# Side chain by side chain: a minibinder against a CBS domain protein

The target is a CBS domain-containing protein from the candidate phyla of bacteria. The site spans exposed beta strands and the loops and helices beside them.

Target sequence: MRLRVREVMTREPFTIDPDAPLATAMAVMRQKEIRHLPVVDDAGRLLGVLSDRDLRSAALAPALAEHLSRAARRRLQGIGATLERLRVRDAMTWGVVTTVPEATLAHAAAVMLERRVGSLPVCEEGRLVAMLTERDVLKALLMEMPPVRGLDPDTFLW

Starting minibinder, 92 residues: MKIIFYVYLPERKLSPEEFLEFLEEVKEKAKALEDIAKRTGAKLTVGSKDGQIFLNFEYPDPEDPNSLKKFDALVEGHKEAGIPYNHVSIAH

All structures and changes in binding here are computed, not measured at the bench. Each mutant is built on, and compared with, the working design, meaning the best one so far.

## 1. Y6S

What happens when Y6S shrinks the binder's Tyr6? This first-strand residue rests against target Glu125 and Gly126 and hydrogen bonds to the Gly126 backbone.

Predicted binding is weaker. The mutant cannot be placed reliably on the target, perhaps because serine is too short to reach that loop.

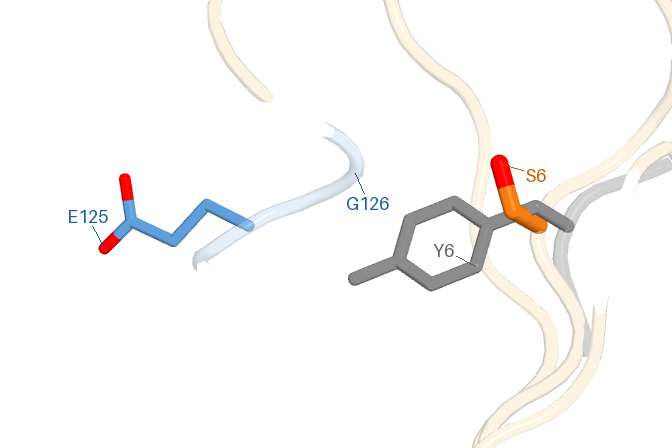
Y6S, with the old side chain in gray, the new one in orange, and target Glu125 and Gly126 in blue. In every panel, a dashed line is a polar contact in that particular model; a bond that most other predictions lack is treated as absent in the text.

## 2. E11D

The binder's loop residue Glu11 forms salt bridges with target Arg87 and Arg89. Does shortening it with E11D matter?

Predicted affinity is about the same. Asp11 still touches Arg89 but loses both salt bridges, suggesting that they contribute little. Glu11 stays.

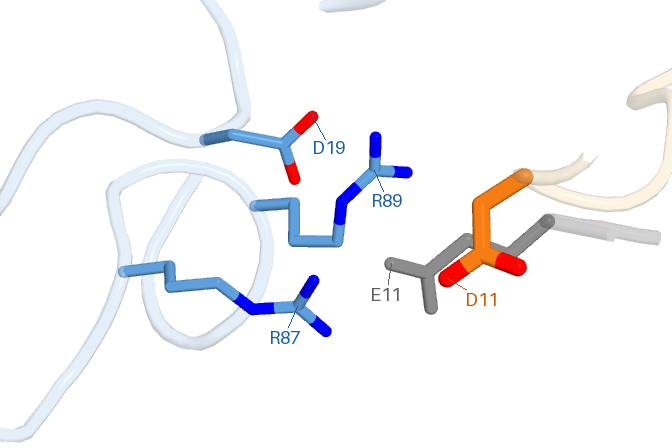
E11D with target Asp19, Arg87 and Arg89.

## 3. Y6Q

How does glutamine, in Y6Q, compare with the tyrosine lying against target Glu125 and Gly126?

The predicted effect is negative, and no dependable bound structure emerges. Glutamine is longer than serine and can hydrogen bond, so the missing ingredient may be the ring.

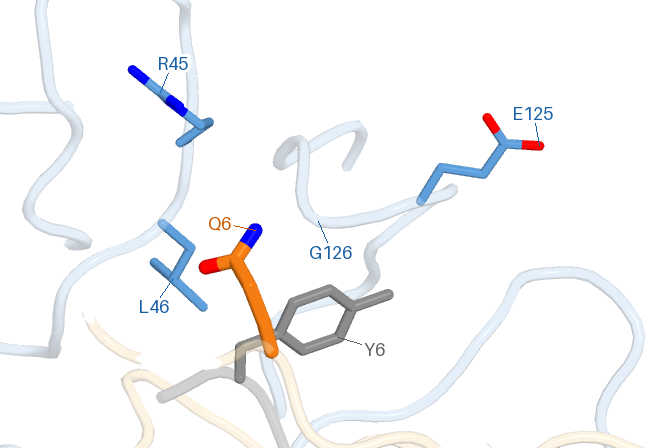
Y6Q with target Arg45, Leu46, Glu125 and Gly126.

## 4. Y85F

Tyr85, in the loop before the binder's fourth strand, touches target Gly95 and shares a backbone hydrogen bond with it. What does removing its hydroxyl with Y85F do?

Predicted binding hardly moves. Phe85 keeps both interactions, so the hydroxyl looks dispensable. The working design retains Tyr85.

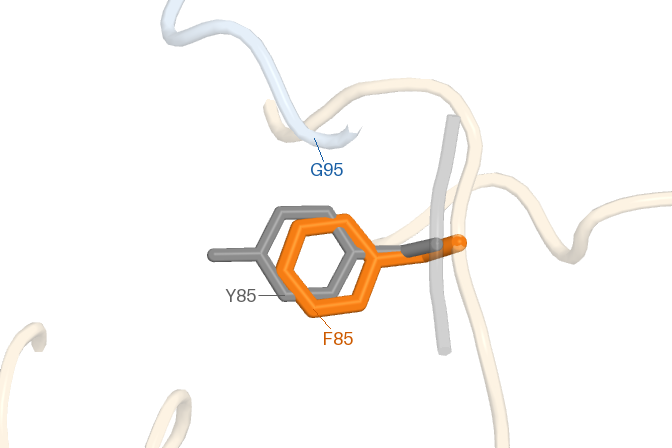
Y85F beside target Gly95.

## 5. Y6E

What if Y6E puts a charge where Tyr6 meets target Glu125 and Gly126?

Predicted affinity is lower, and the binder's placement is uncertain. Glu125 might repel the new acid, but neutral replacements also fall short, making loss of the tyrosine the simpler explanation. Tyr6 stays.

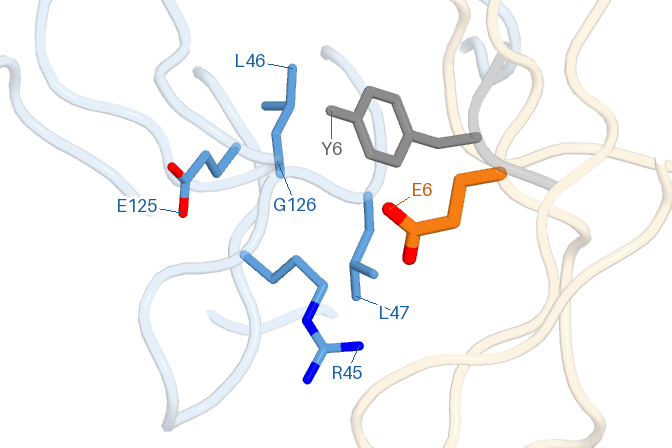
Y6E with target Arg45, Leu46, Leu47, Glu125 and Gly126.

## 6. S89T

Ser89, on the binder's fourth strand, hydrogen bonds to target Thr98. What comes of adding a methyl group with S89T?

Predicted binding is stronger, and this mutant becomes the working design. Thr89 keeps the bond and touches target Thr99, while binder Ile90 gains a backbone hydrogen bond with Thr98. Beta-branched threonine favors extended backbones, so it probably steadies the pairing between binder and target strands.

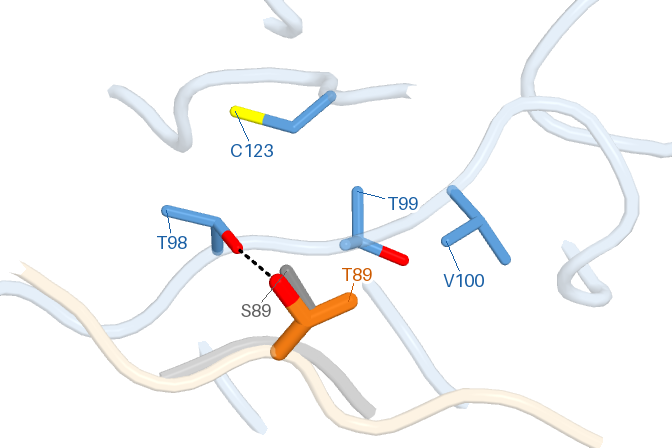
S89T with target Thr98, Thr99, Val100 and Cys123.

## 7. Y85Q

How does the design respond when Y85Q trades the ring resting on target Gly95 for a flexible amide?

Predicted affinity is far lower, with no trustworthy bound arrangement, so Tyr85 remains. Since phenylalanine is tolerated, the ring is probably what counts: glycine leaves its backbone exposed for a flat side chain to cover.

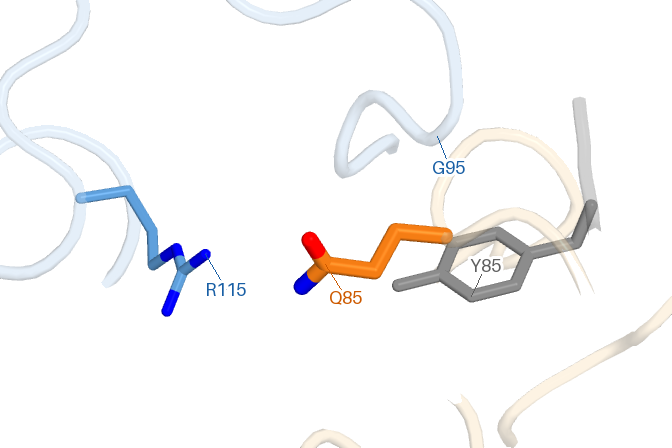
Y85Q laid onto the earlier design's pose, with target Gly95 and Arg115.

## 8. L20Q

Leu20, in the binder's first helix, has no lasting contact with the target. Does making it polar with L20Q change anything?

The predicted effect is large and positive, and the substitution is carried forward. Gln20 makes no consistent contact either, so the interface does not explain the gain. An influence on the binder's own fold is one possibility.

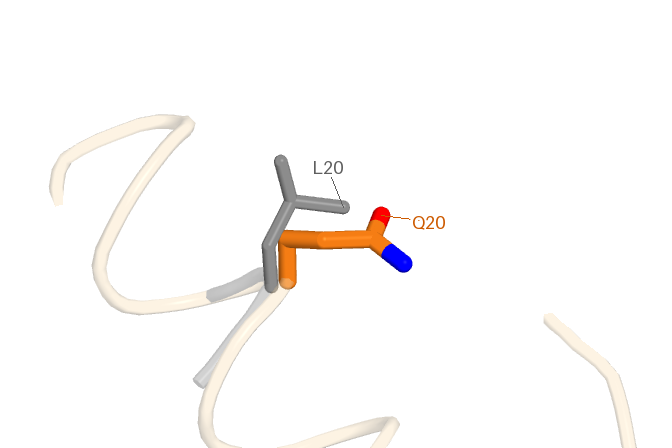
L20Q, with no target residue close enough to draw.

## 9. Y8R

The binder's loop residue Tyr8 touches target Trp94 in the starting design but has no stable partner in the working design. What does Y8R do?

Predicted affinity is higher, and Arg8 joins the working design. It lies against Trp94, plausibly because a flat, positive guanidinium group suits an aromatic face. Elsewhere, binder Asp50 gains a backbone hydrogen bond to target Arg45, while binder Gln52 and Ile90 lose contact with target Gly126 and Val97, respectively.

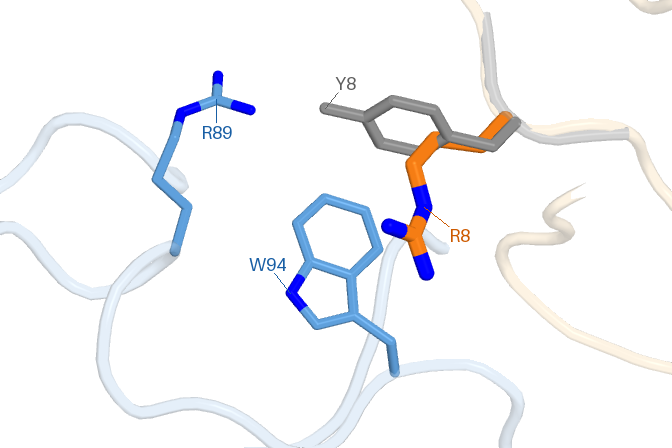
Y8R with target Arg89 and Trp94.

## 10. K49N

Lys49, on the binder's second strand, forms a salt bridge with target Glu125. What follows when K49N removes the charge?

Predicted binding is essentially unchanged, and Lys49 stays. Asn49 only grazes Glu125, and binder Tyr85 loses its backbone bond to target Gly95. There may be compensation: binder Asp50 no longer sits near the like-charged Glu125, and Ile90 regains target Val97.

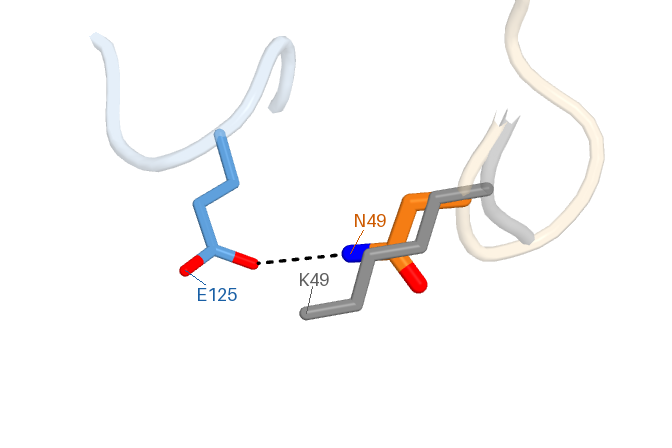
K49N beside target Glu125.

## 11. D50V

The binder's loop residue Asp50 bonds through its backbone to target Arg45 and sits near the target's acidic Glu125. How does the nonpolar substitution D50V fare?

It weakens predicted binding, so Asp50 is kept. Val50 makes no lasting target contact, and binder Ser67 loses a hydrogen bond to target His107. Aspartate suits turns better than valine, so loop shape may outweigh any relief from repulsion.

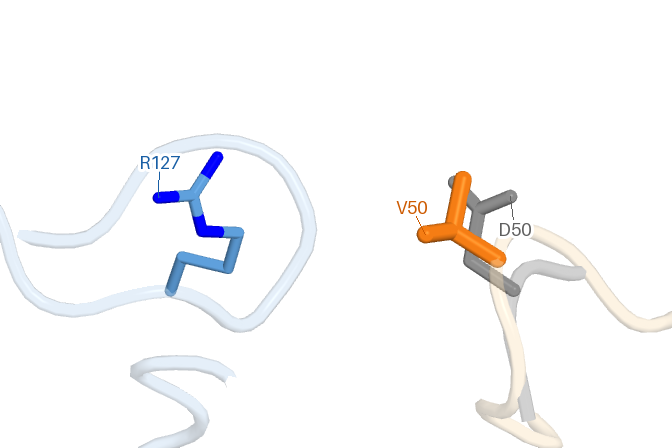
D50V with target Arg127.

## 12. N86V

Asn86, on the binder's fourth strand, touches target Leu47 and Trp94 and pairs with the backbone of Gly95 and Val96. Does N86V make a difference?

The predicted effect is neutral, and Asn86 remains. Valine preserves all these contacts, while binder Glu11 picks up a salt bridge with target Arg89. This position seems to work largely through its backbone.

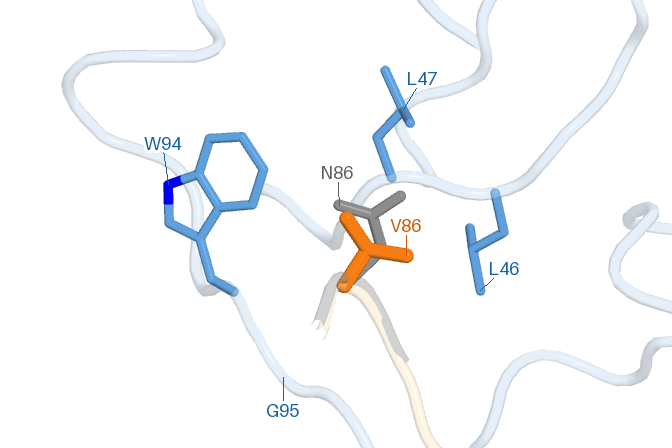
N86V with target Leu46, Leu47, Trp94 and Gly95.

## 13. Q52G

Gln52, on the binder's third strand, leans on target Arg45 and hydrogen bonds to the backbone of target Glu125. What happens when Q52G deletes its side chain?

Predicted binding is much weaker, so Gln52 stays. Glycine scarcely reaches Arg45, and binder Tyr85 loses its backbone bond to target Gly95. Lost contacts and a more flexible strand probably both contribute.

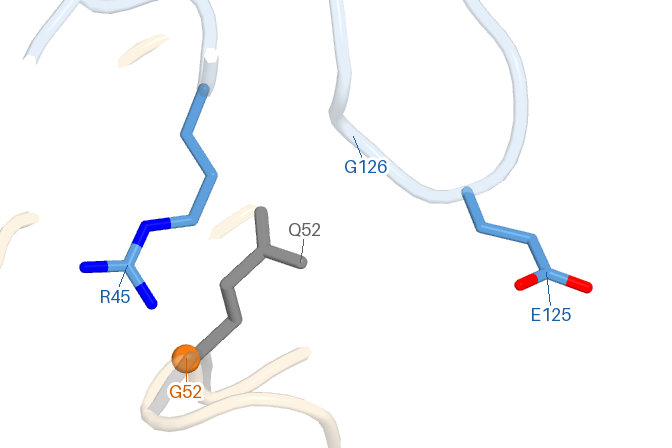
Q52G with target Arg45, Glu125 and Gly126.

## 14. H87Q

His87, on the binder's fourth strand, nestles among target Leu46, Val96, Thr98 and Gly126. How does H87Q compare?

Predicted affinity holds roughly level, and His87 is retained. Glutamine gives up Val96 but touches the others and hydrogen bonds to the backbones of Leu46 and Gly126, apparently an even trade.

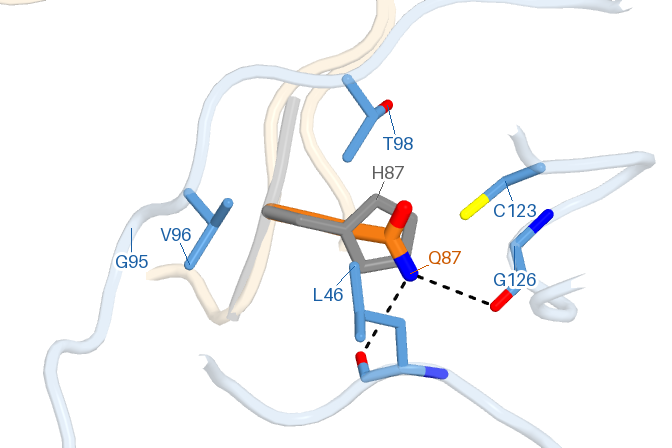
H87Q with target Leu46, Val96, Thr98 and Gly126 among its neighbors.

## 15. F71L

Phe71, in the binder's second helix, presses against target Val97 and Arg115. What does a smaller hydrophobic side chain do in F71L?

Predicted binding comes out stronger, and the working design takes on Leu71. It keeps the Val97 contact but no longer touches Arg115. Leucine may fit this space more comfortably, though the contacts alone do not establish why.

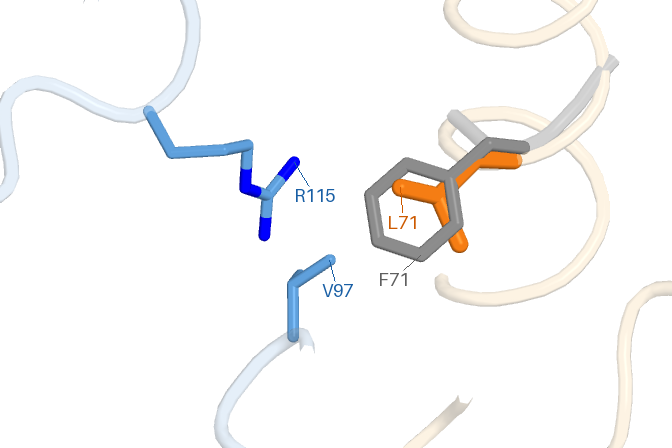
F71L with target Val97 and Arg115.

## 16. G51D

Gly51, in a binder loop, only brushes target Arg45. What does adding an acid with G51D do?

Predicted affinity shows little change, so Gly51 stays. Asp51 is just as marginal a neighbor to Arg45, suggesting that opposite charges offer little here without a close approach.

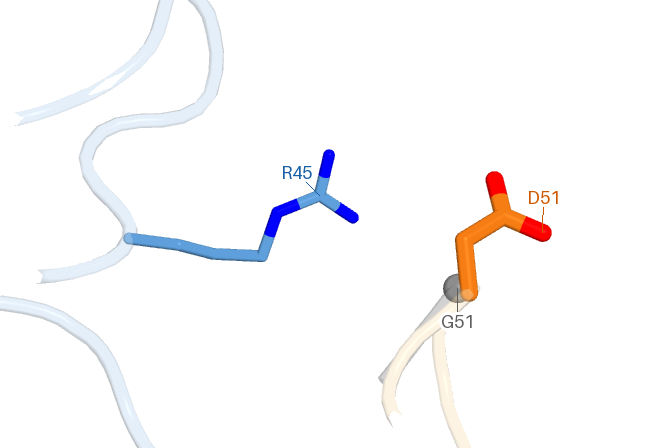
G51D beside target Arg45.

## The best design

The best design overall carries Y8R, L20Q, F71L and S89T. Its predicted binding is far stronger than the starting design's, and its interface is modelled with confidence.

Final sequence: MKIIFYVRLPERKLSPEEFQEFLEEVKEKAKALEDIAKRTGAKLTVGSKDGQIFLNFEYPDPEDPNSLKKLDALVEGHKEAGIPYNHVTIAH

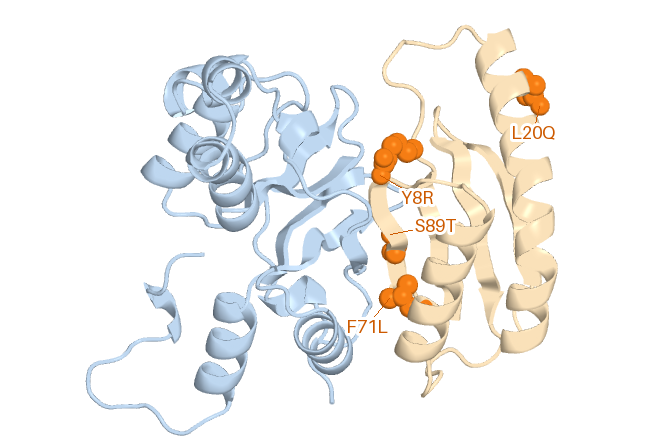
The final complex, with the target in pale blue, the binder in pale orange, and side chains that differ from the start as orange spheres.

## What this target wants

The predictions favor an interface built on strand pairing, with binder residues 86 to 90 running along target Gly95 to Thr98. Threonine is preferred to serine at binder position 89, while 86 accepts asparagine or valine and 87 accepts histidine or glutamine.

Around that strand, they favor an aromatic ring at 85 over target Gly95, tyrosine at 6 against target Glu125 and Gly126, and glutamine at 52 reaching target Arg45 and Glu125. Arginine at 8 suits target Trp94, and leucine at 71 suits target Val97. Glutamine at 20 is strongly favored despite having no stable target contact.

The changes to avoid, by these predictions, are replacing the rings at 6 or 85 with nonaromatic polar side chains, cutting 52 back to glycine, and swapping Asp50 for valine. The salt bridges from binder positions 11 and 49 appear more negotiable, since each can be lost with little change in predicted affinity.